# Mutations in a minibinder against an excinuclease ATPase subunit

The target was the excinuclease ATPase subunit from Halomonadaceae.

Target sequence: MTFHLPFKISMAAAMTGALIMLATAGPAQARNTFLMQPLADVMTQPEAQEKLDPSIRLYFADQQHPAIQTRRGGYFSSNKVRAALRTDDESCRLAALQSLLALQERARQVGANAVVNITSYYEQRANPDSQRYECRAGNVVTEVAFKGDMVTLGQ

Starting binder sequence: MKDELALAQAKKGVERARKMVARDPSIEKLKFLADLLFGNPLSPRVQEKQREFNQIIEDYRRRLQ

Predicted complex (target, then binder):
Amino acid sequence: MTFHLPFKISMAAAMTGALIMLATAGPAQARNTFLMQPLADVMTQPEAQEKLDPSIRLYFADQQHPAIQTRRGGYFSSNKVRAALRTDDESCRLAALQSLLALQERARQVGANAVVNITSYYEQRANPDSQRYECRAGNVVTEVAFKGDMVTLGQ
Amino acid sequence: MKDELALAQAKKGVERARKMVARDPSIEKLKFLADLLFGNPLSPRVQEKQREFNQIIEDYRRRLQ
Repeated sequence: MTFHLPFKISMAAAMTGALIMLATAGPAQARNTFLMQPLADVMTQPEAQEKLDPSIRLYFADQQHPAIQTRRGGYFSSNKVRAALRTDDESCRLAALQSLLALQERARQVGANAVVNITSYYEQRANPDSQRYECRAGNVVTEVAFKGDMVTLGQ
Repeated sequence: MKDELALAQAKKGVERARKMVARDPSIEKLKFLADLLFGNPLSPRVQEKQREFNQIIEDYRRRLQ
């Protein structure tokens, strides 16, 4: 007689609770705000002064540059940063800096001294602007992508 | 207007350069920032800020001698 009590009680209750609880835990809609942010805000932040390599020059869109001596190929980098506890402006600046650092690292690897024709490149779509960059700001992550041409410039 | 954005960025750059020289930067870092901010084309108002930036670099260079 006592054998049926624990068997009946535990079997029916366990099967319904887990399914219902998991089905209601859907994530919130991820934000992905399109922003055109000033390049100067990236370049004037203290971290940029510490981390950017001044021996590898950066030229955005149609900015004039010295004559190209050698072309070393194109490269793009997309970088995401944690957006939590950051404003959109802060997360954009940090993601942009990370993408520029990636361009400089590639330039070093291929023996280039500059990156030219740099363009915003979110989802592999060029958006050239000599004063601004495209940022995609979210609540969890913020993303900036850049593409540029690795070159050696004359003096 | 592109000129107003360029002028605002130039002003921010001059302010940054003054803060940088207080921390004894390399001359190369100051020139690198100037090249990024004062690409082309430049309006007369932005050229005035470029001259101000270049004066900060030159005053700092003289201090190092």

All structures and binding outcomes here were predicted by a computer model, and none was measured.

## F32Y

F32Y, in the binder's second helix, sharply decreased predicted affinity relative to the starting design. Phe32 had rested against the target's Leu52, Pro54 and Leu58, whereas the tyrosine version could not be placed reliably. This nonpolar patch probably offered no compensation for burying a hydroxyl. The starting design remained the current lead.

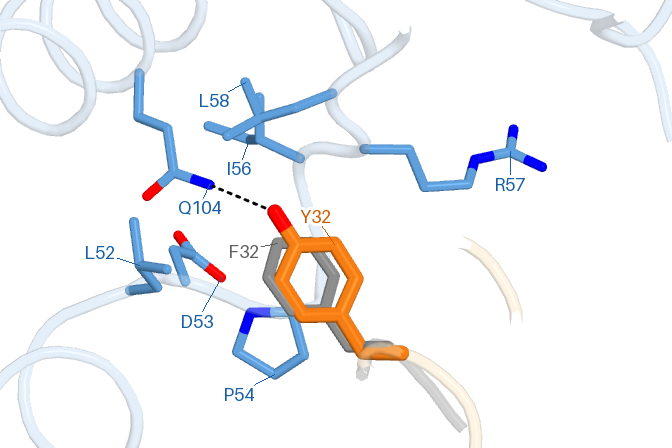
F32Y near target Leu52, Pro54 and Leu58, with the old side chain gray, the new one orange and target residues blue. Each close-up shows one of several predicted models, with close polar atoms joined by dashes; the text follows the consensus of the predictions, so the two can differ.

## P25L

With P25L, in the loop between the first two helices, the design was more likely to bind, by the model. Pro25 had made no consistent contact, but the longer leucine reached target Gln49. Backbone hydrogen bonds also appeared from binder Leu36 to target Gln63 and from binder Gly39 to target Gln64. This design became the current lead.

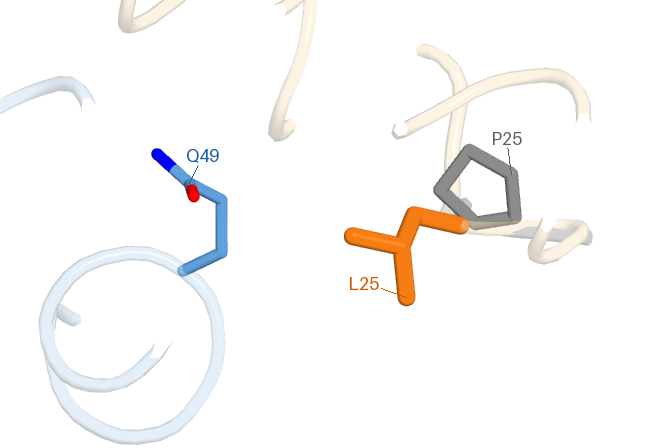
P25L beside target Gln49.

## L25A+F32M

L25A+F32M was predicted to impair binding severely. Ala25 only grazed target Gln49, while Met32 kept target Leu52 and Pro54 but lost Arg57 and Leu58. Both mutations thinned the packing, and this design alone could not apportion the damage.

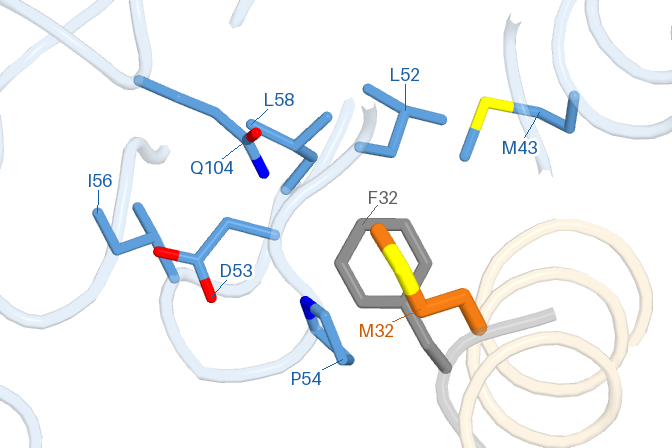
F32M, one mutation of the pair, among target Leu52, Pro54 and Leu58.

## M20A

M20A, in the first helix, was expected to reduce affinity greatly. Met20 had lain against target Gln49, and with alanine the model found no dependable binding arrangement. A methyl group was probably too short to cover the glutamine's side chain.

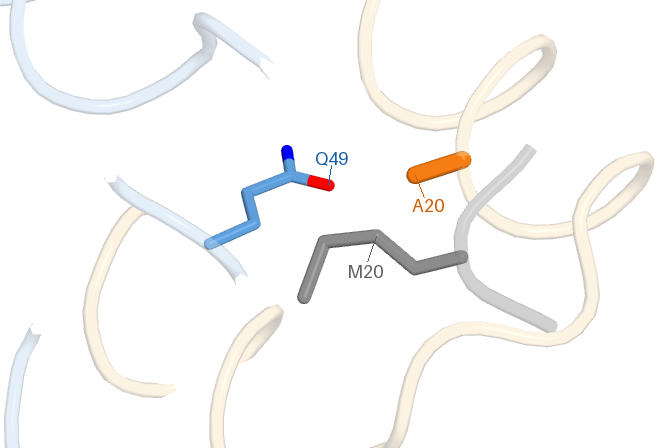
M20A beside target Gln49.

## G39L

G39L, in the loop after the second helix, left predicted affinity about the same. Leucine gained contact with target Tyr59 and Gln63, but glycine's backbone hydrogen bond to target Gln64 disappeared. Gains and losses, including some elsewhere, may have cancelled, and the mutation was not kept.

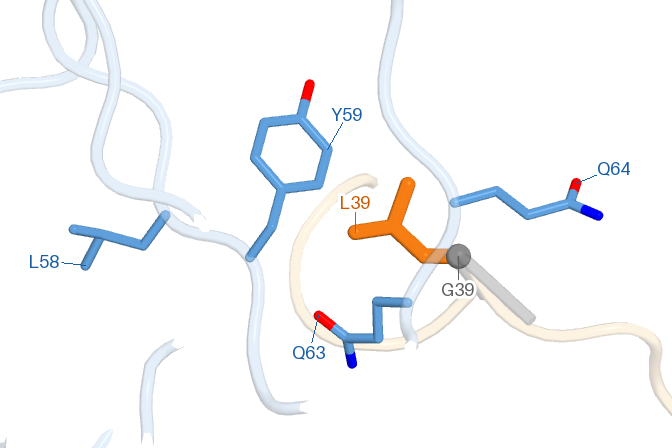
G39L near target Tyr59, Gln63 and Gln64.

## L5N+N40S

The L5N+N40S design was far less likely to bind, by the model. Leu5, early in the first helix, had leaned on target Gln131 and Arg132, and the binder's loop residue Asn40 had hydrogen-bonded to target Ser130. No trustworthy complex emerged afterward. Making position 5 polar, shortening position 40, or both could have been responsible.

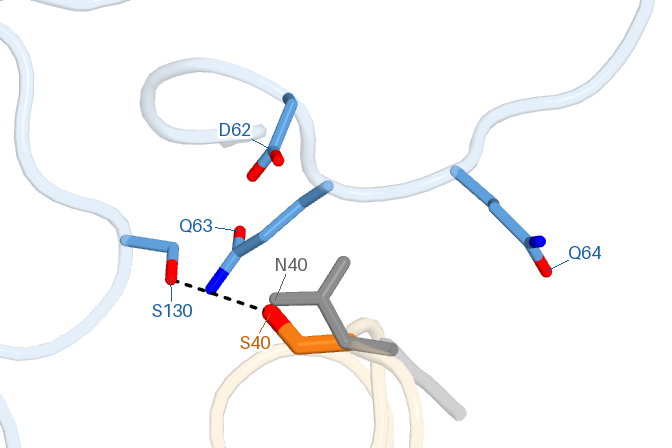
N40S, one mutation of the pair, near target Gln63, Gln64 and Ser130.

## L5T

Predicted affinity decreased with L5T. Threonine did not maintain leucine's contacts with target Gln131 and Arg132, and binder Gln9 lost its hydrogen bond to the backbone of target Ala40. Glutamine and arginine carry hydrocarbon stretches beneath their polar tips, which a short, polar threonine was probably ill suited to cover.

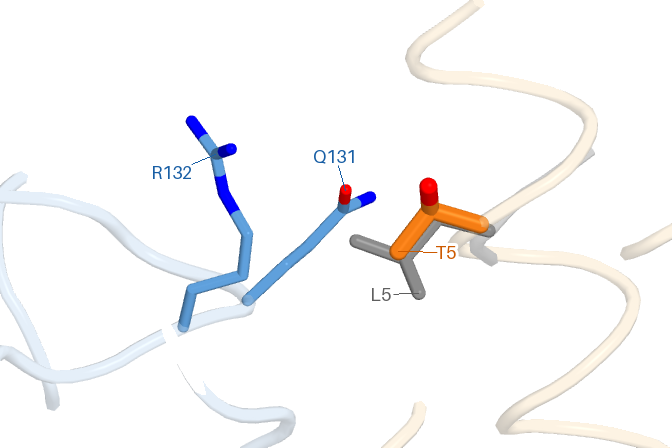
L5T beside target Gln131 and Arg132.

## E28W

E28W, near the start of the second helix, was predicted to impair binding greatly. Glu28 had touched target Pro54, but the tryptophan design could not be positioned with confidence. Aromatic rings often stack well on proline, so the old contact did not explain this result. Excess bulk and loss of the charge were both possible causes.

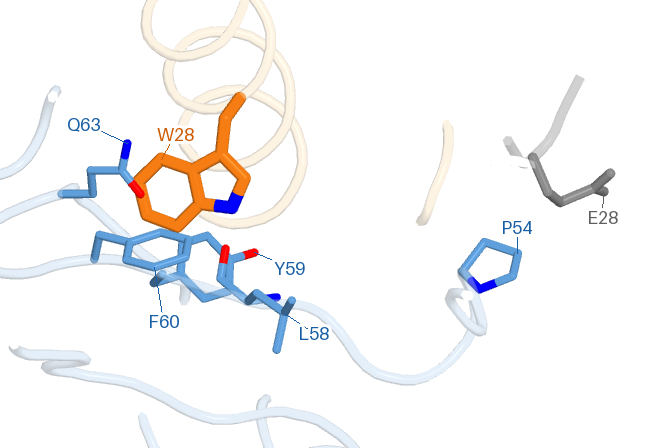
E28W laid onto the earlier design's pose, near target Pro54, Leu58 and Tyr59.

## F32M

On its own, F32M was expected to reduce affinity. Methionine still reached target Leu52, Pro54 and Leu58, exchanging Arg57 for Asp53, but a flexible chain probably filled the site less well than a flat ring. The decline was milder than with L25A+F32M, suggesting that shortening binder Leu25 had carried its own cost.

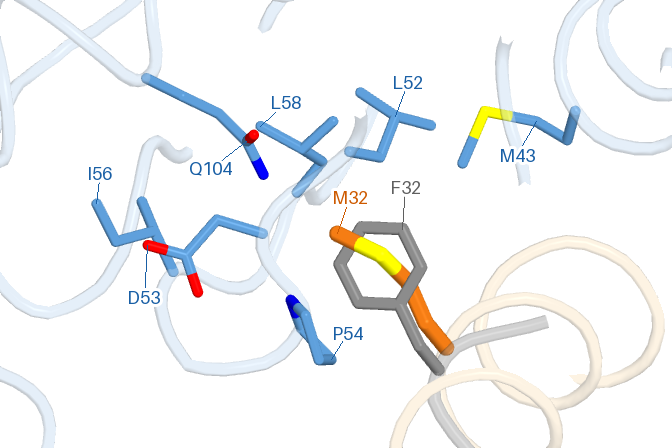
F32M among target Leu52, Asp53, Pro54 and Leu58.

## N40W

With N40W, the design was about as likely to bind as the current lead, by the model. Tryptophan spread over target Phe60, Gln63 and Ser130, replacing the hydrogen bond to Ser130, while binder Leu36 lost its backbone bond to target Gln63. The loop apparently had room for a large ring without profiting from it, and Asn40 stayed.

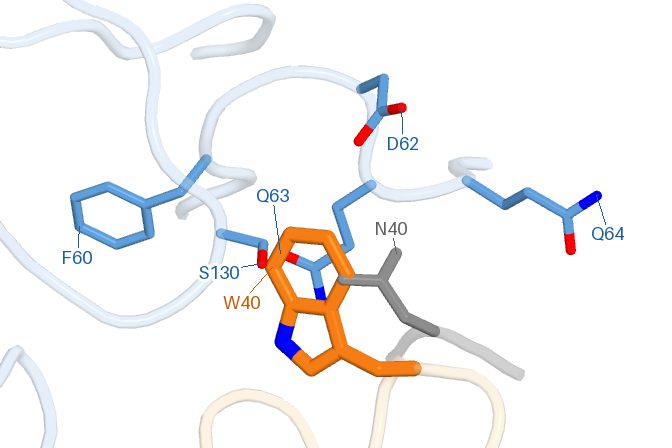
N40W near target Phe60, Gln63 and Ser130.

## F32I

F32I caused a large decrease in predicted affinity. Phenylalanine's contacts with target Leu52, Pro54, Arg57 and Leu58 gave way to an uncertain placement of the binder. Isoleucine is nonpolar, but shorter and branched near the backbone. Together with the tyrosine and methionine results, this suggested that the site needed both phenylalanine's shape and its lack of a polar tip.

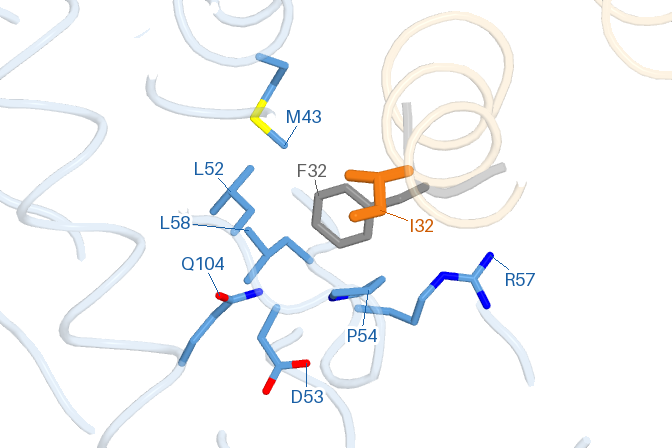
F32I among target Leu52, Pro54, Arg57 and Leu58.

## M20L

M20L made the design much less likely to bind, by the model. As with alanine, replacing the methionine that met target Gln49 left no convincing complex. Because leucine has similar size and hydrophobicity, methionine's unbranched reach or flexibility may have been what mattered.

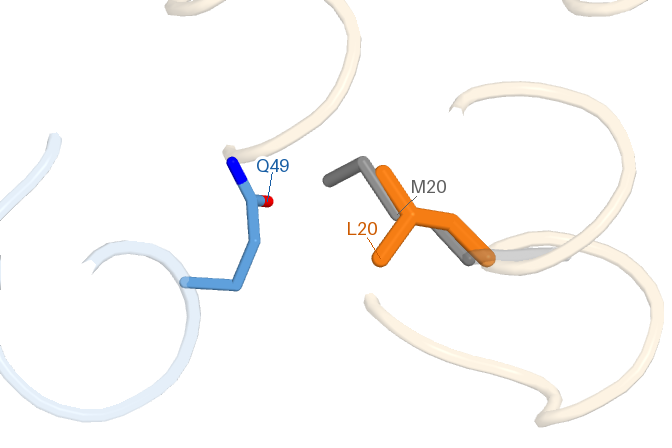
M20L beside target Gln49.

## R16K+K29R

R16K+K29R was expected to reduce affinity substantially. In the first helix, Lys16 kept the hydrogen bond to the backbone of target Thr44 but lost touch with Pro46. In the second, Arg29 kept the bond to the backbone of target Gln49 and added one to Leu52. Binder Lys12 and Leu36 lost contact with target Thr44 and Phe60, respectively. Both charges were preserved, and these modest shifts did not account well for so large a drop.

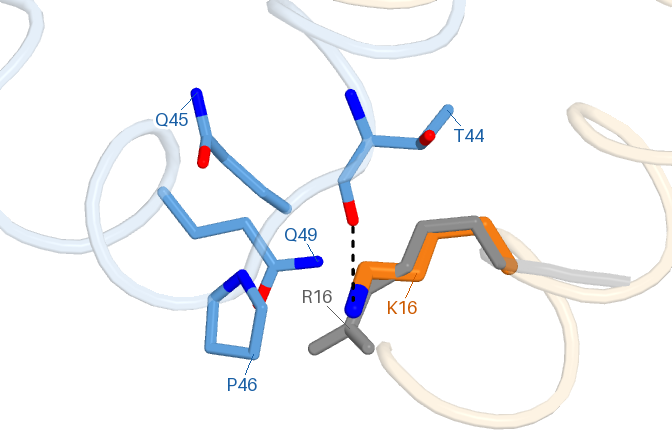
R16K, one mutation of the pair, near target Thr44, Pro46 and Gln49.

## K12R+L37R

Predicted affinity fell steeply with K12R+L37R. Lys12 in the first helix had formed a salt bridge with target Asp41, and Leu37 in the second had just brushed target Ala40. The new design had no reliable bound structure. Arginine may have distorted the salt bridge or put a charge in an unsuitable place at position 37, but the effects were not separated. The P25L design remained the current lead.

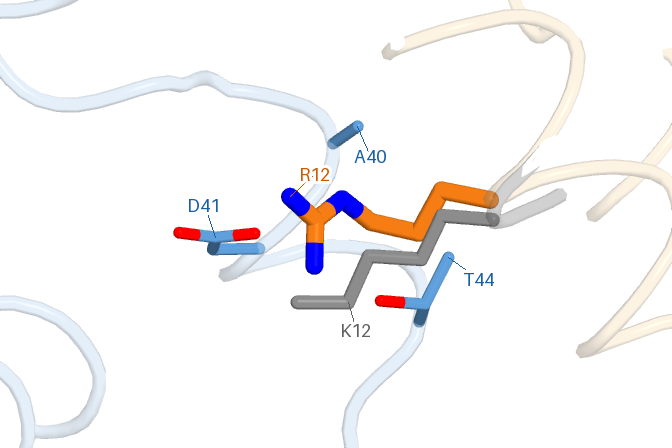
K12R laid onto the earlier design's pose, near target Ala40, Asp41 and Thr44.

## K2D

K2D, at the binder's amino terminus, was predicted to improve binding greatly. Lys2 had scarcely reached target Gln131, whereas Asp2 made a backbone hydrogen bond to it and a salt bridge with target Arg132. Reversing the charge plausibly turned repulsion into attraction, outweighing some lost packing along the second helix. This design, which retained P25L, became the current lead.

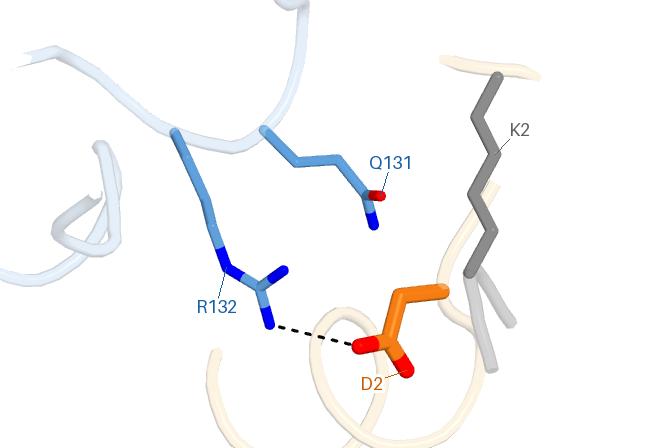
K2D beside target Gln131 and Arg132.

## L36F

L36F, in the second helix, increased predicted affinity. Leu36 had contacted target Met43 and Leu58. Phe36 instead covered target Leu39, Ala40, Met43 and Phe60, and its backbone hydrogen-bonded to Gln63. The larger ring probably filled this mostly nonpolar surface better, and binder Phe32, a turn away, now touched target Met43 too. The mutation joined the current lead.

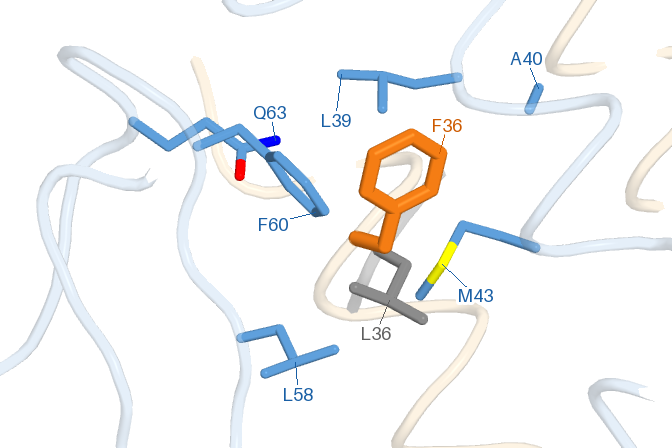
L36F among target Leu39, Ala40, Met43 and Phe60.

## L5M

L5M made no appreciable difference to predicted binding. Methionine lay against target Pro38, Gln131 and Arg132, just as leucine had. Unlike threonine, either nonpolar side chain seemed long enough for the site. The current lead kept Leu5.

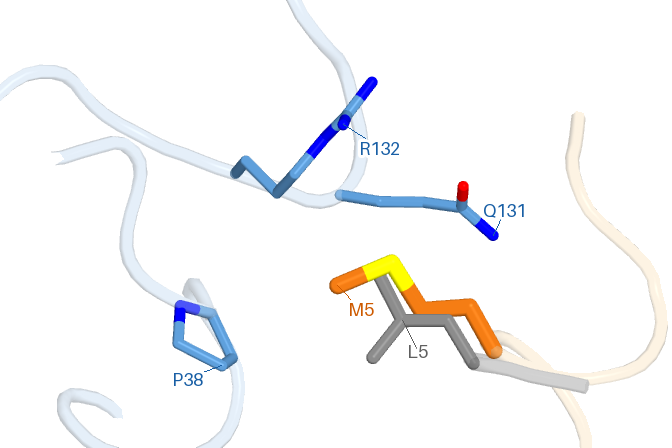
L5M beside target Pro38, Gln131 and Arg132.

## Q9A+R16A

Q9A+R16A, both in the first helix, was expected to enhance affinity. Ala9 made only faint contact with target Ala40, where glutamine had rested. Ala16 still touched target Thr44 but gave up the hydrogen bond to its backbone, along with contact to Pro46 and Gln49. Binder Arg23 took over those partners, hydrogen-bonding to Gln49 and to the backbone of Pro46.

Removing Arg16 may have made room for Arg23, although neither mutation was tested alone. The gain came even though binder Asp2 lost its salt bridge with target Arg132. Both mutations were carried forward.

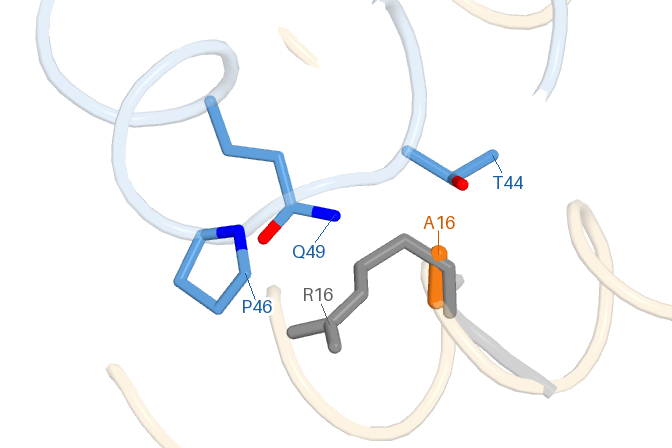
R16A, one mutation of the pair, near target Thr44, Pro46 and Gln49.

## K2D+Q9A+R16A+P25L+L36F

The best design overall carried K2D+Q9A+R16A+P25L+L36F. By the model, it was far more likely to bind than the starting design, and its interface was predicted with confidence.

Final binder sequence: MDDELALAAAKKGVEAARKMVARDLSIEKLKFLADFLFGNPLSPRVQEKQREFNQIIEDYRRRLQ

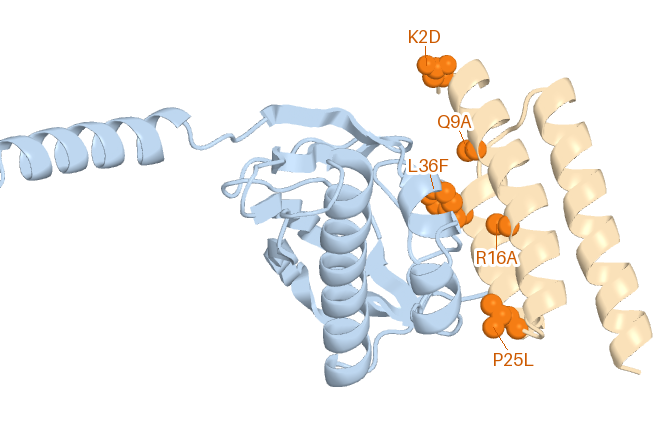
The whole final complex, with the target pale blue, the binder pale orange and the side chains that differ from the start as orange spheres.

## What this target wants from a binder

The predictions favored a nonpolar, aromatic center on the binder's second helix: Phe32 against target Leu52, Pro54 and Leu58, and Phe36 against target Leu39, Ala40, Met43 and Phe60. Around it, they favored side chains long enough to lie along polar target residues, with Met20 and Leu25 on target Gln49, and leucine or methionine at position 5 on target Gln131 and Arg132.

At binder position 2, near target Arg132, aspartate was strongly preferred to lysine. The best design also paired binder Lys12 with target Asp41 and binder Arg23 with target Glu50, while binder Lys29 hydrogen-bonded to the target backbone at Gln49 and Glu50. Alanines at binder positions 9 and 16 were favored as a pair, and extra bulk at 39 or 40 brought no net benefit.

The predictions argued against tyrosine, isoleucine or methionine at binder position 32, alanine or leucine at 20, threonine at 5 and tryptophan at 28. They also disfavored L5N+N40S, K12R+L37R and R16K+K29R. Preserving charge or hydrophobicity was often not enough for predicted binding, which appeared to depend on each side chain's reach and shape as well.